# Shaping a minibinder for TraB, swap by swap

The target is the conjugal transfer protein TraB from Chryseobacterium polytrichastri, or possibly one domain of it. Its site combines a short strand, a neighboring helical surface and the loops around them.

Target sequence: MTSKKMRKTNKENIRKYETLFLDNRYPSGRNGKVVYIRPEYHERLLRIVQMTREEKTTLYSYIDNIFEHHFKEFGIDITDFFNERNKPIL

The 94-residue minibinder pairs its first strand with the target's strand and lays its first helix against the helical surface.

Starting binder sequence: GRIFLGKFKNPEAQIALERITFNLVEILRHVRETGEFDEEAYERTLQAYEDAKAKYADDDENAREGIEFLKEEVKAYGEEIRRALEEARRRAAQ

Computed backbone of the complex, before any changes:
């Protein structure tokens, strides 16, 4: 009653976040590339990984995990999107 | 902001370089918000860069490239900090 706006911390969701994004296991690609991202995102990402004292998540791994999550979430949709565009004319 | 996307064989090297970048960002933000320059934190950060270069530059090709990238970032942040201090002085003179 008093705390309709009090959002209960969902520990299962926090654990899911940790499993998806804080793991350093992903293999690297070839030689590194430099990318530019929005300054506010750069500062947010740096701040996030500094807080991972036990996990010691690197910025590289965190970004790589974001990409993997995106492709797992939308991989089928991406494939379907491009297959529809690649239809034969005849 | 610029990010070097290369995985080092030694993740401790990557963590060290990311901490250096984070410290530079925080020093610059502090100058912009307050006009105050934490010179001791800046000097410690420059020393941390030299220590990381000495310790990790020969680990692998991505570590070498990442340290060279960070060299340019350290230089660029130094210029940004100087410019932010000049801006703060100009505003105080008005």
């Amino acid at each position: 009653m008093t705390s309709k706006k009090m959002r209960k911390t969902n520990k299962e969701n926090i654990r899911k976040y940790e499993t998806l994004f804080l793991d350093n296991r992903y293999p690297s690609g070839r030689n590194g590339k430099v990318v530019y991202i929005r300054p506010e995102y750069h500062e947010r990402l740096l701040r996030i990984v500094q807080m991972t004292r036990e996990e010691k998540t690197t910025l590289y791994s965190y970004i790589d995990n974001i990409f993997e999550h995106h492709f797992k979430e939308f991989g089928i949709d991406i494939t379907d999107f491009f297959n529809e565009r690649n239809k034969p004319i005849l | 902001g610029r990010i070097f996307l290369g995985k080092f064989k030694n993740p401790e090297a990557q963590i060290a370089l990311e901490r250096i970048t984070f410290n530079l960002v925080e020093i610059l933000r502090h100058v912009r918000e307050t006009g105050e320059f934490d010179e001791e934190a800046y000097e410690r950060t420059l020393q941390a860069y030299e220590d990381a270069k000495a310790k990790y530059a020969d680990d692998d090709e991505n570590a070498r490239e990442g340290i060279e990238f960070l060299k340019e970032e350290v230089k660029a942040y130094g210029e940004e900090i100087r410019r932010a201090l000049e801006e703060a002085r100009r505003r105080a003179a008005q």

Every structure and binding verdict here comes from computation, with no experiments behind it. Swaps are always in the binder, and each design is compared with its parent, the best design so far.

## 1. What do Ile3Val and Phe22Val do?

Prediction: The pair is expected to hurt. Binder Ile3 lies against target Ile37, His42, Leu59 and Ile63, while binder Phe22 covers target Leu46, Arg47 and Gln50. With both shortened, no reliable bound arrangement emerges, perhaps because too little nonpolar surface is buried.

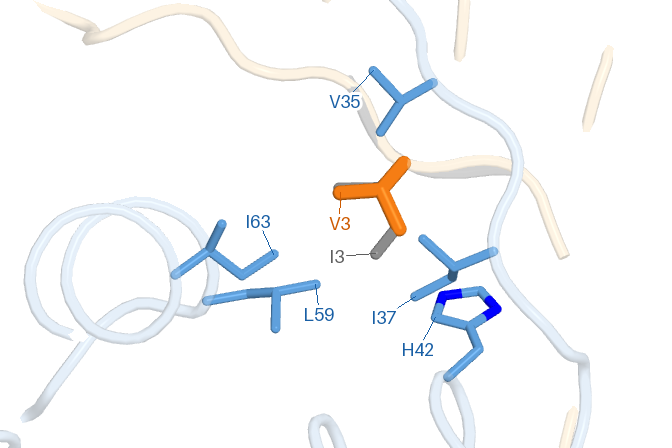
Ile3Val near target Ile37, His42, Leu59 and Ile63, with the old side chain gray, the new one orange and target residues blue. These views use one predicted model apiece and draw its polar contacts as dashes; only those that persist from model to model count as bonds in the text.

## 2. How does Glu18Asp fare?

Prediction: Computed binding goes up, and this becomes the parent. Either acid, on the binder's first helix, hydrogen-bonds to the backbone of target Leu59. The shorter aspartate may hold that bond with less flexibility to give up. The gain comes despite losing contact with target Thr58 and a salt bridge between binder Glu12 and target Lys56.

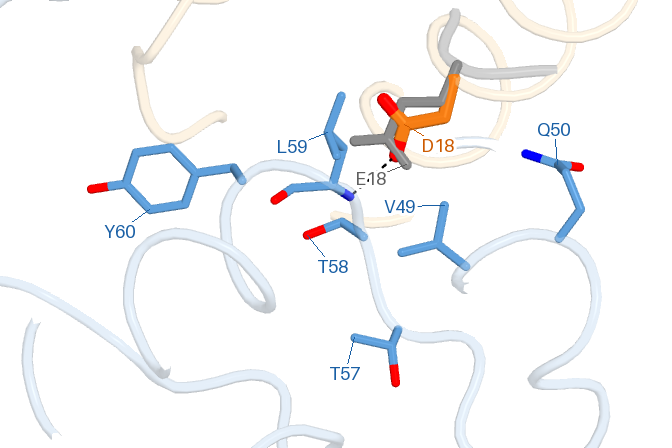
Glu18Asp beside target Thr58, Leu59 and Tyr60.

## 3. What does Ile15Gln change?

Prediction: Computed binding holds about level, so the parent stays. Glutamine keeps isoleucine's contact with target Lys56 and adds hydrogen bonds to the backbone of target Arg53 and Thr57. Binder Arg19 now sits near target Arg53, however, and their repulsion may offset the new bonds.

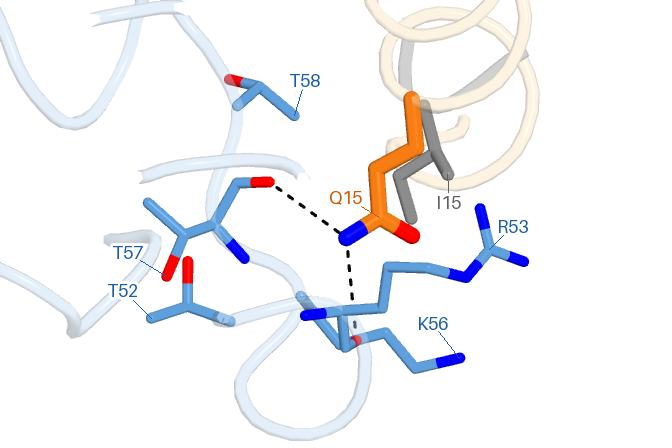
Ile15Gln with target Arg53, Lys56 and Thr57.

## 4. What happens with Leu5Val?

Prediction: This design is predicted to bind far worse. In the binder's strand, Leu5 pairs backbones with target Lys33 and reaches target Val35, Tyr60 and Ile63. With valine, the binder cannot be placed confidently, suggesting that this hydrophobic patch needs leucine's reach.

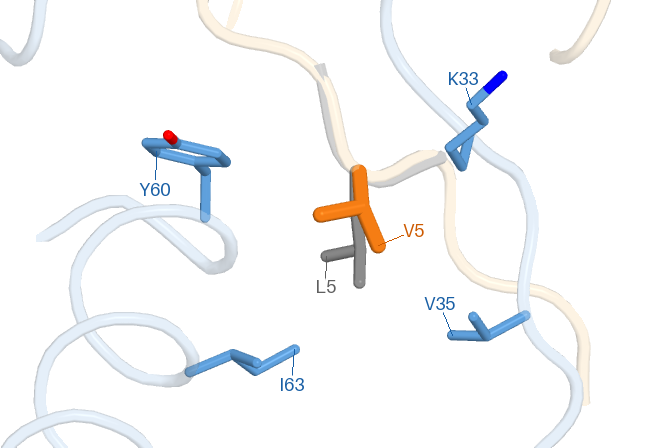
Leu5Val among target Lys33, Val35, Tyr60 and Ile63.

## 5. How do Gly1Arg, Pro11Val and Ile15Gln combine?

Prediction: The trio outperforms the parent in silico and is carried forward. Binder Arg1 keeps the backbone bond to target Ile37 and gains contact with target Pro39 and His42. Binder Val11 rests on target Lys56, whereas proline only grazed target Thr58. Glutamine repeats its bonds from design 3, where it was neutral alone, so the gain probably involves at least one companion swap.

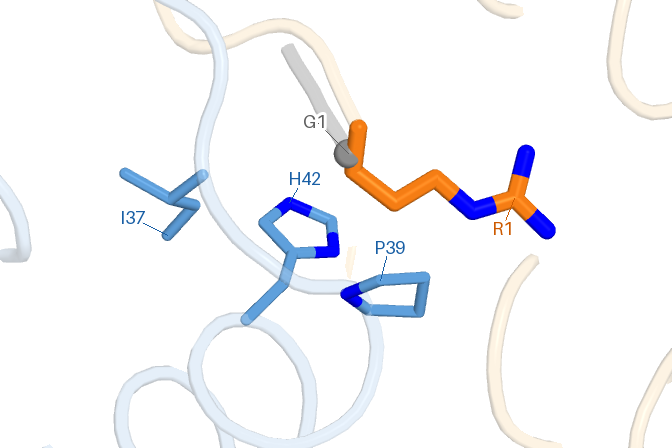
Gly1Arg beside target Ile37, Pro39 and His42.

## 6. What comes of Lys7Gln and Glu26Ile?

Prediction: Together they are expected to help, and both stay. In the binder's loop, Gln7 preserves lysine's hydrogen bonds to target Asn24 and Tyr26 and adds one from its backbone to target Ser28. Binder Ile26 only brushes target Arg47, where glutamate had no steady partner, and nearby binder Arg29 now meets target Glu43. Either swap could be responsible.

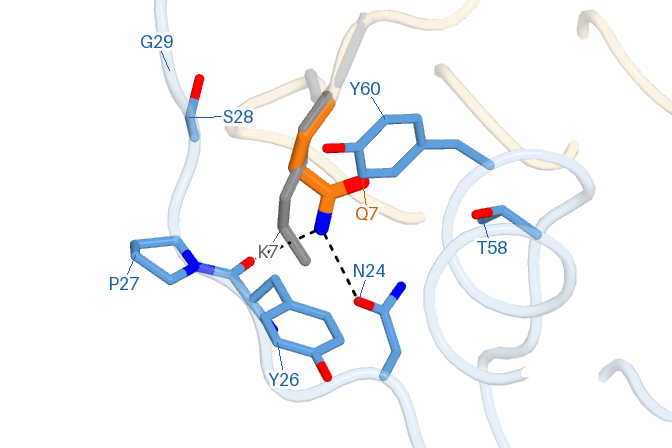
Lys7Gln with target Asn24, Tyr26, Ser28 and Tyr60.

## 7. Where does Thr21Leu lead?

Prediction: Little changes in computed binding, and the swap is left behind. Both side chains sit against target Leu46, so the larger one finds no new partner. Elsewhere, hydrogen bonds are traded, with gains at binder Arg2 and Asp18 and losses at binder Gln7.

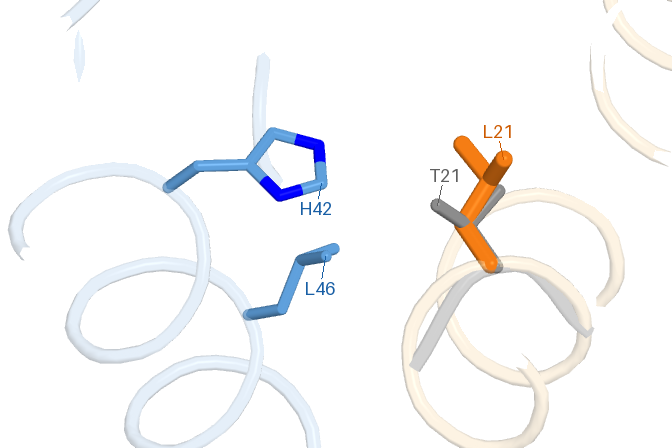
Thr21Leu near target His42 and Leu46.

## 8. What about Gln15Glu with Glu61Met?

Prediction: Computed binding goes down. Binder Glu15 still touches target Lys56 but loses the bonds to the backbone of target Arg53 and Thr57. Glutamate lacks glutamine's hydrogen-bond donor, a plausible cause. Binder Met61 gains contact with target Asn31, though its own effect cannot be separated.

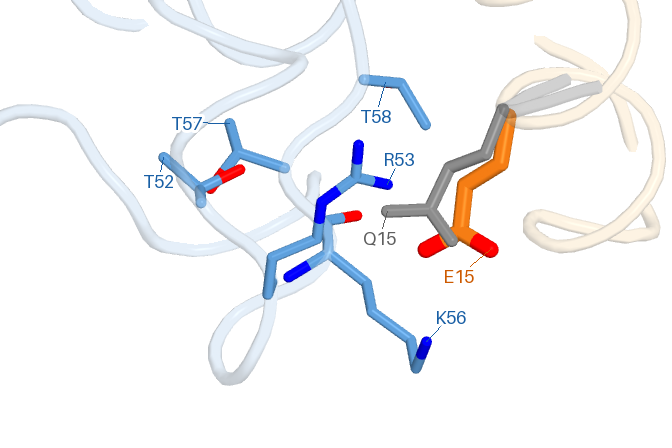
Gln15Glu beside target Arg53, Lys56 and Thr57.

## 9. How do Glu61Arg and Val74Ile fare?

Prediction: This design is predicted to bind better and becomes the parent. On the binder's third helix, Glu61 hardly reached target Arg30, whereas the longer arginine hydrogen-bonds to target Asn31. Binder position 74 makes no lasting target contact before or after. The new bond is a tempting explanation, but Ile74 could act indirectly, and binder Val11 also picks up target Tyr26.

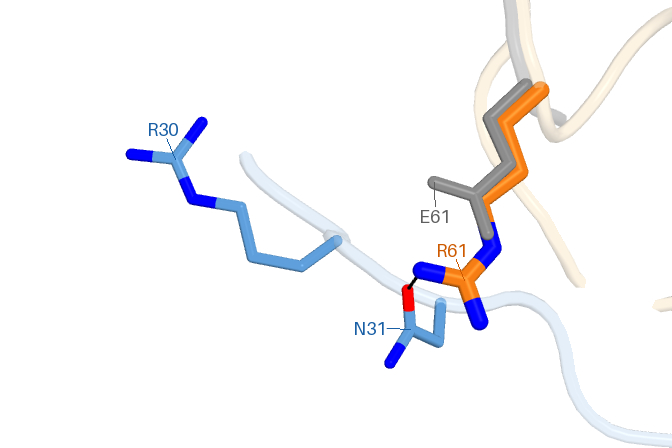
Glu61Arg next to target Arg30 and Asn31.

## 10. What do Gly6Phe and Ile26Arg do?

Prediction: Computed binding falls sharply. Binder Phe6 presses on target Gly32 and Lys33, while binder Arg26 finds no steady partner. Binder Phe4 loses target Gly32, and binder Arg61 loses its bond to target Asn31. A bulky ring replacing flexible glycine may disturb the loop's fit, although the added charge could also matter.

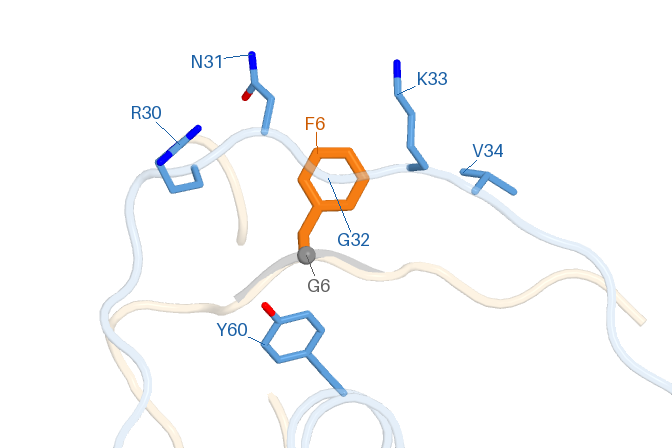
Gly6Phe near target Asn31, Gly32 and Lys33.

## 11. What follows from Arg19Lys and Phe22Asp?

Prediction: The pair underperforms in silico. Binder Lys19 stays positive and only skims target Gln50 and Arg53. Binder Asp22 keeps contact with target Leu46 and Gln50 but loses target Arg47. A small charged group is probably a poorer cover for that leucine than an aromatic ring.

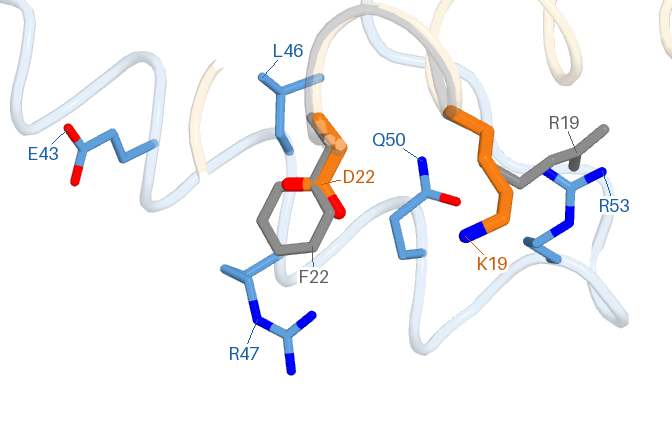
Phe22Asp and Arg19Lys with target Leu46, Arg47, Gln50 and Arg53.

## 12. How about Arg2His with Phe4Gln?

Prediction: These swaps are expected to hurt badly. In the parent's strand, Arg2 lies across target Val34 and Tyr36, and Phe4 covers target Gly32. The new design has no dependable docked structure, hinting that strand pairing needs support from one or both original side chains.

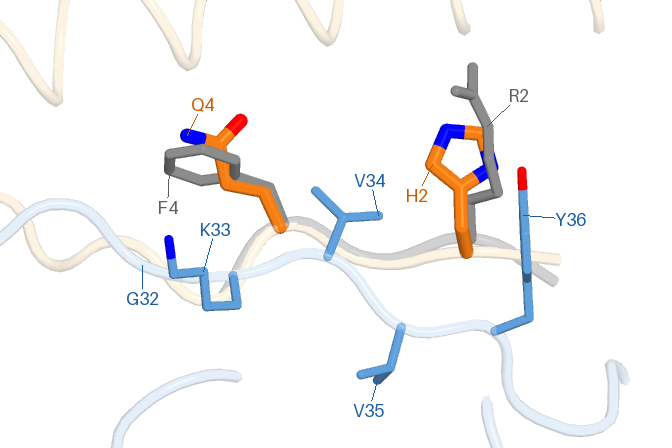
Arg2His and Phe4Gln along target Gly32, Val34 and Tyr36.

## 13. What does Val11Glu change?

Prediction: It is predicted to bind worse. Glutamate forms a salt bridge with target Lys56 but gives up valine's contact with target Tyr26. Charge pairs at a protein surface compete with water, and this one apparently fails to repay the lost nonpolar packing.

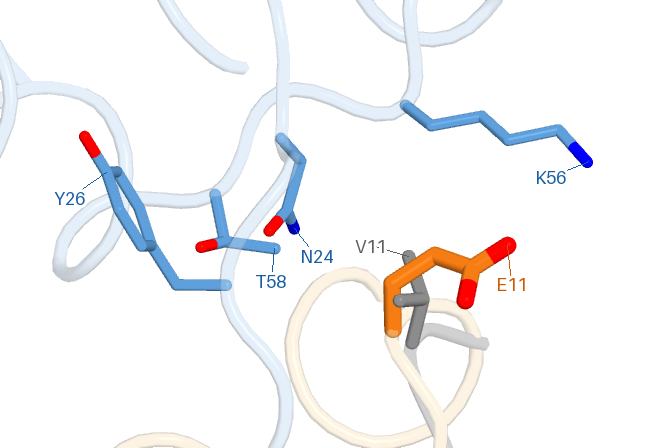
Val11Glu near target Tyr26 and Lys56.

## 14. What happens with Leu5Ile and Ile26Gly?

Prediction: Computed binding drops. Binder Ile5 retains all of leucine's partners, and binder Gly26 loses only glancing contact with target Glu43 and Arg47, so the contacts explain little. Isoleucine's branching may fit less well, or glycine may loosen the binder's helix.

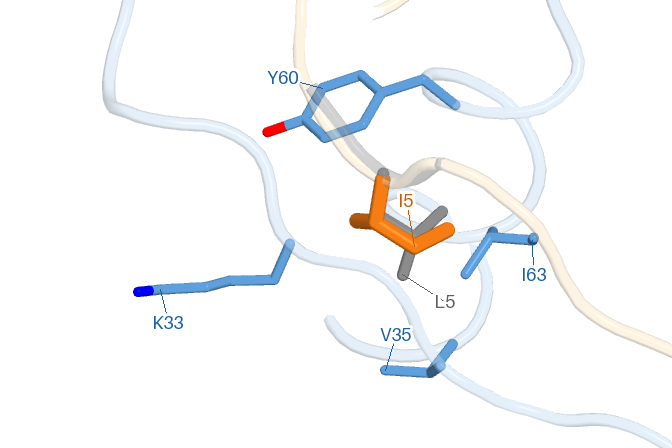
Leu5Ile among target Val35, Tyr60 and Ile63.

## 15. How do Val11Ser and Arg19Tyr combine?

Prediction: In silico, this design underperforms the parent. Binder Tyr19 removes the like-charge pairing with target Arg53 but makes little contact itself. Binder Ser11 no longer packs against target Tyr26 or Lys56. As in design 13, losing valine's nonpolar surface may be the cost.

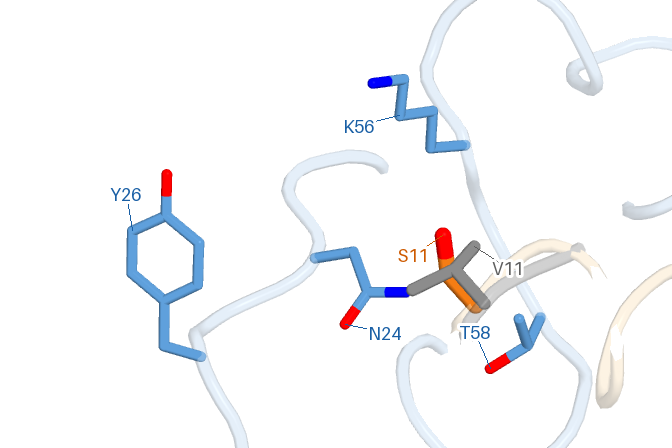
Val11Ser with target Asn24, Tyr26, Lys56 and Thr58.

## 16. What comes of Val11Asp, Thr21Trp and Asn62Gln?

Prediction: Much worse binding is expected. Binder Trp21 adds contact with target His42, and binder Gln62 spreads along the target's loop, bonding to Asn31. Yet binder Asp11 loses valine's packing, and binder Ile3 and Leu5 lose target Leu59 and Tyr60, respectively. The larger side chains may nudge the strand away from its hydrophobic patch.

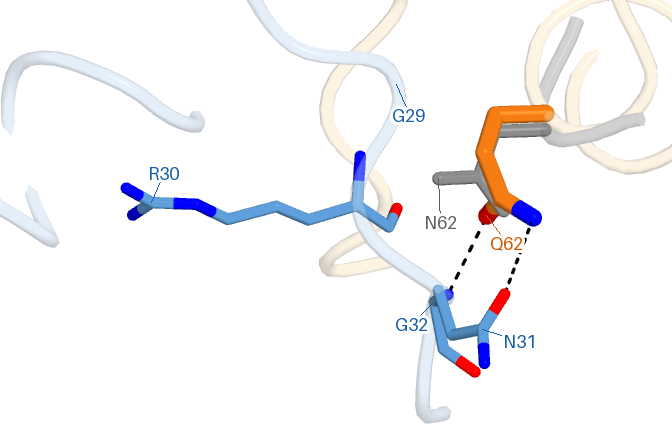
Asn62Gln beside target Gly29, Arg30, Asn31 and Gly32.

## 17. Where do Gln15His and Asp18Gly lead?

Prediction: Computed binding goes down steeply. Binder His15 trades glutamine's hydrogen bonds for others to target Val49, Gln50 and Thr52. Binder Gly18 loses aspartate's packing and its bond to the backbone of target Leu59. Removing that anchor, with a residue that also destabilizes helices, probably contributes.

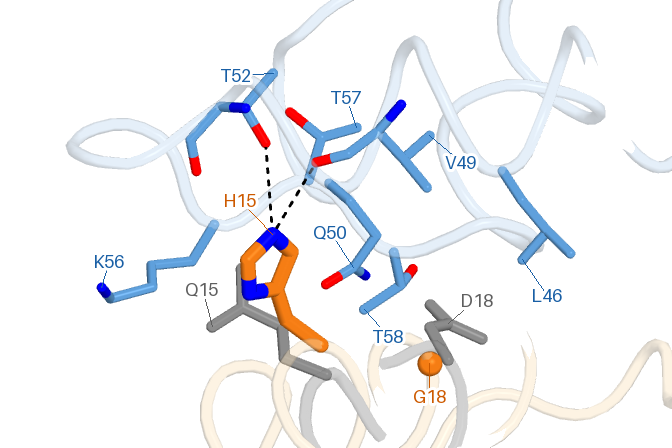
Gln15His and Asp18Gly near target Val49, Gln50, Thr52 and Leu59.

## 18. What do Phe4Trp, Leu5Ile and Gln15Glu do?

Prediction: The trio underperforms in silico by a wide margin. Binder Trp4 covers target Gly32 as phenylalanine did, but binder Ile5 misses target Ile63, and binder Glu15 again loses the bonds to target Arg53 and Thr57. Both Ile5 and Glu15 appeared in earlier setbacks, so their costs may add up, though neither is tested alone.

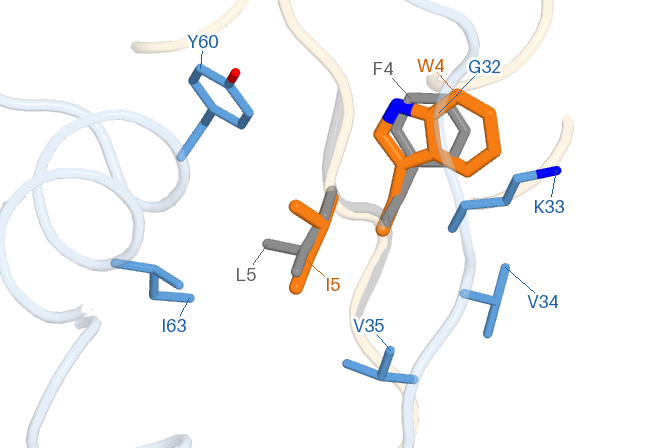
Leu5Ile and Phe4Trp with target Gly32, Val35, Tyr60 and Ile63.

## What this target wants from a binder

Design 9 is the overall best, with a confidently modelled interface and far better predicted binding than the start. It carries Gly1Arg, Lys7Gln, Pro11Val, Ile15Gln, Glu18Asp, Glu26Ile, Glu61Arg and Val74Ile.

Final binder sequence: RRIFLGQFKNVEAQQALDRITFNLVIILRHVRETGEFDEEAYERTLQAYEDAKAKYADDDRNAREGIEFLKEEIKAYGEEIRRALEEARRRAAQ

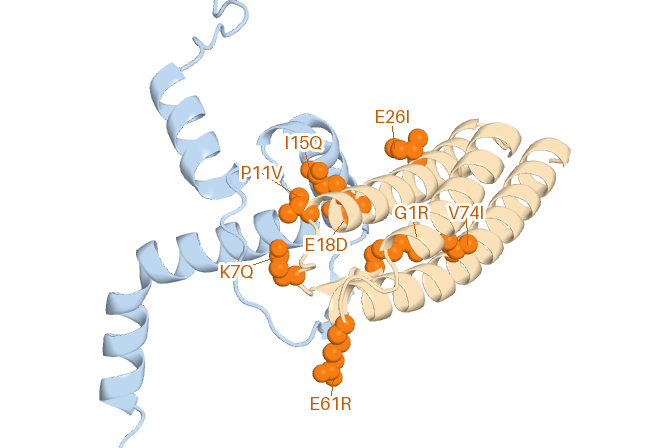
The final complex, with the target pale blue, the binder pale orange and side chains that differ from the start as orange spheres.

The predictions favor a binder strand that pairs with target Lys33, Val35 and Ile37. Binder Ile3 and especially Leu5 supply hydrophobic bulk, with binder Arg2 and Phe4 lying across the other face of the paired strands.

Along the binder's first helix, they favor a compact nonpolar Val11, a hydrogen-bond donor such as Gln15, a short acidic Asp18 for the backbone of target Leu59, and a large hydrophobic Phe22 over target Leu46. Binder Gln7 and Arg61 add contacts at the edge, though each arrived alongside another swap.

The predictions argue against shrinking the hydrophobic anchors, placing acids at binder positions 11, 15 or 22, crowding binder Gly6, or putting glycine in the first helix. Most of those warnings rest on combined swaps. Even so, single swaps show that an extra hydrogen bond or salt bridge need not raise computed binding, so each new contact has to be weighed against what it displaces.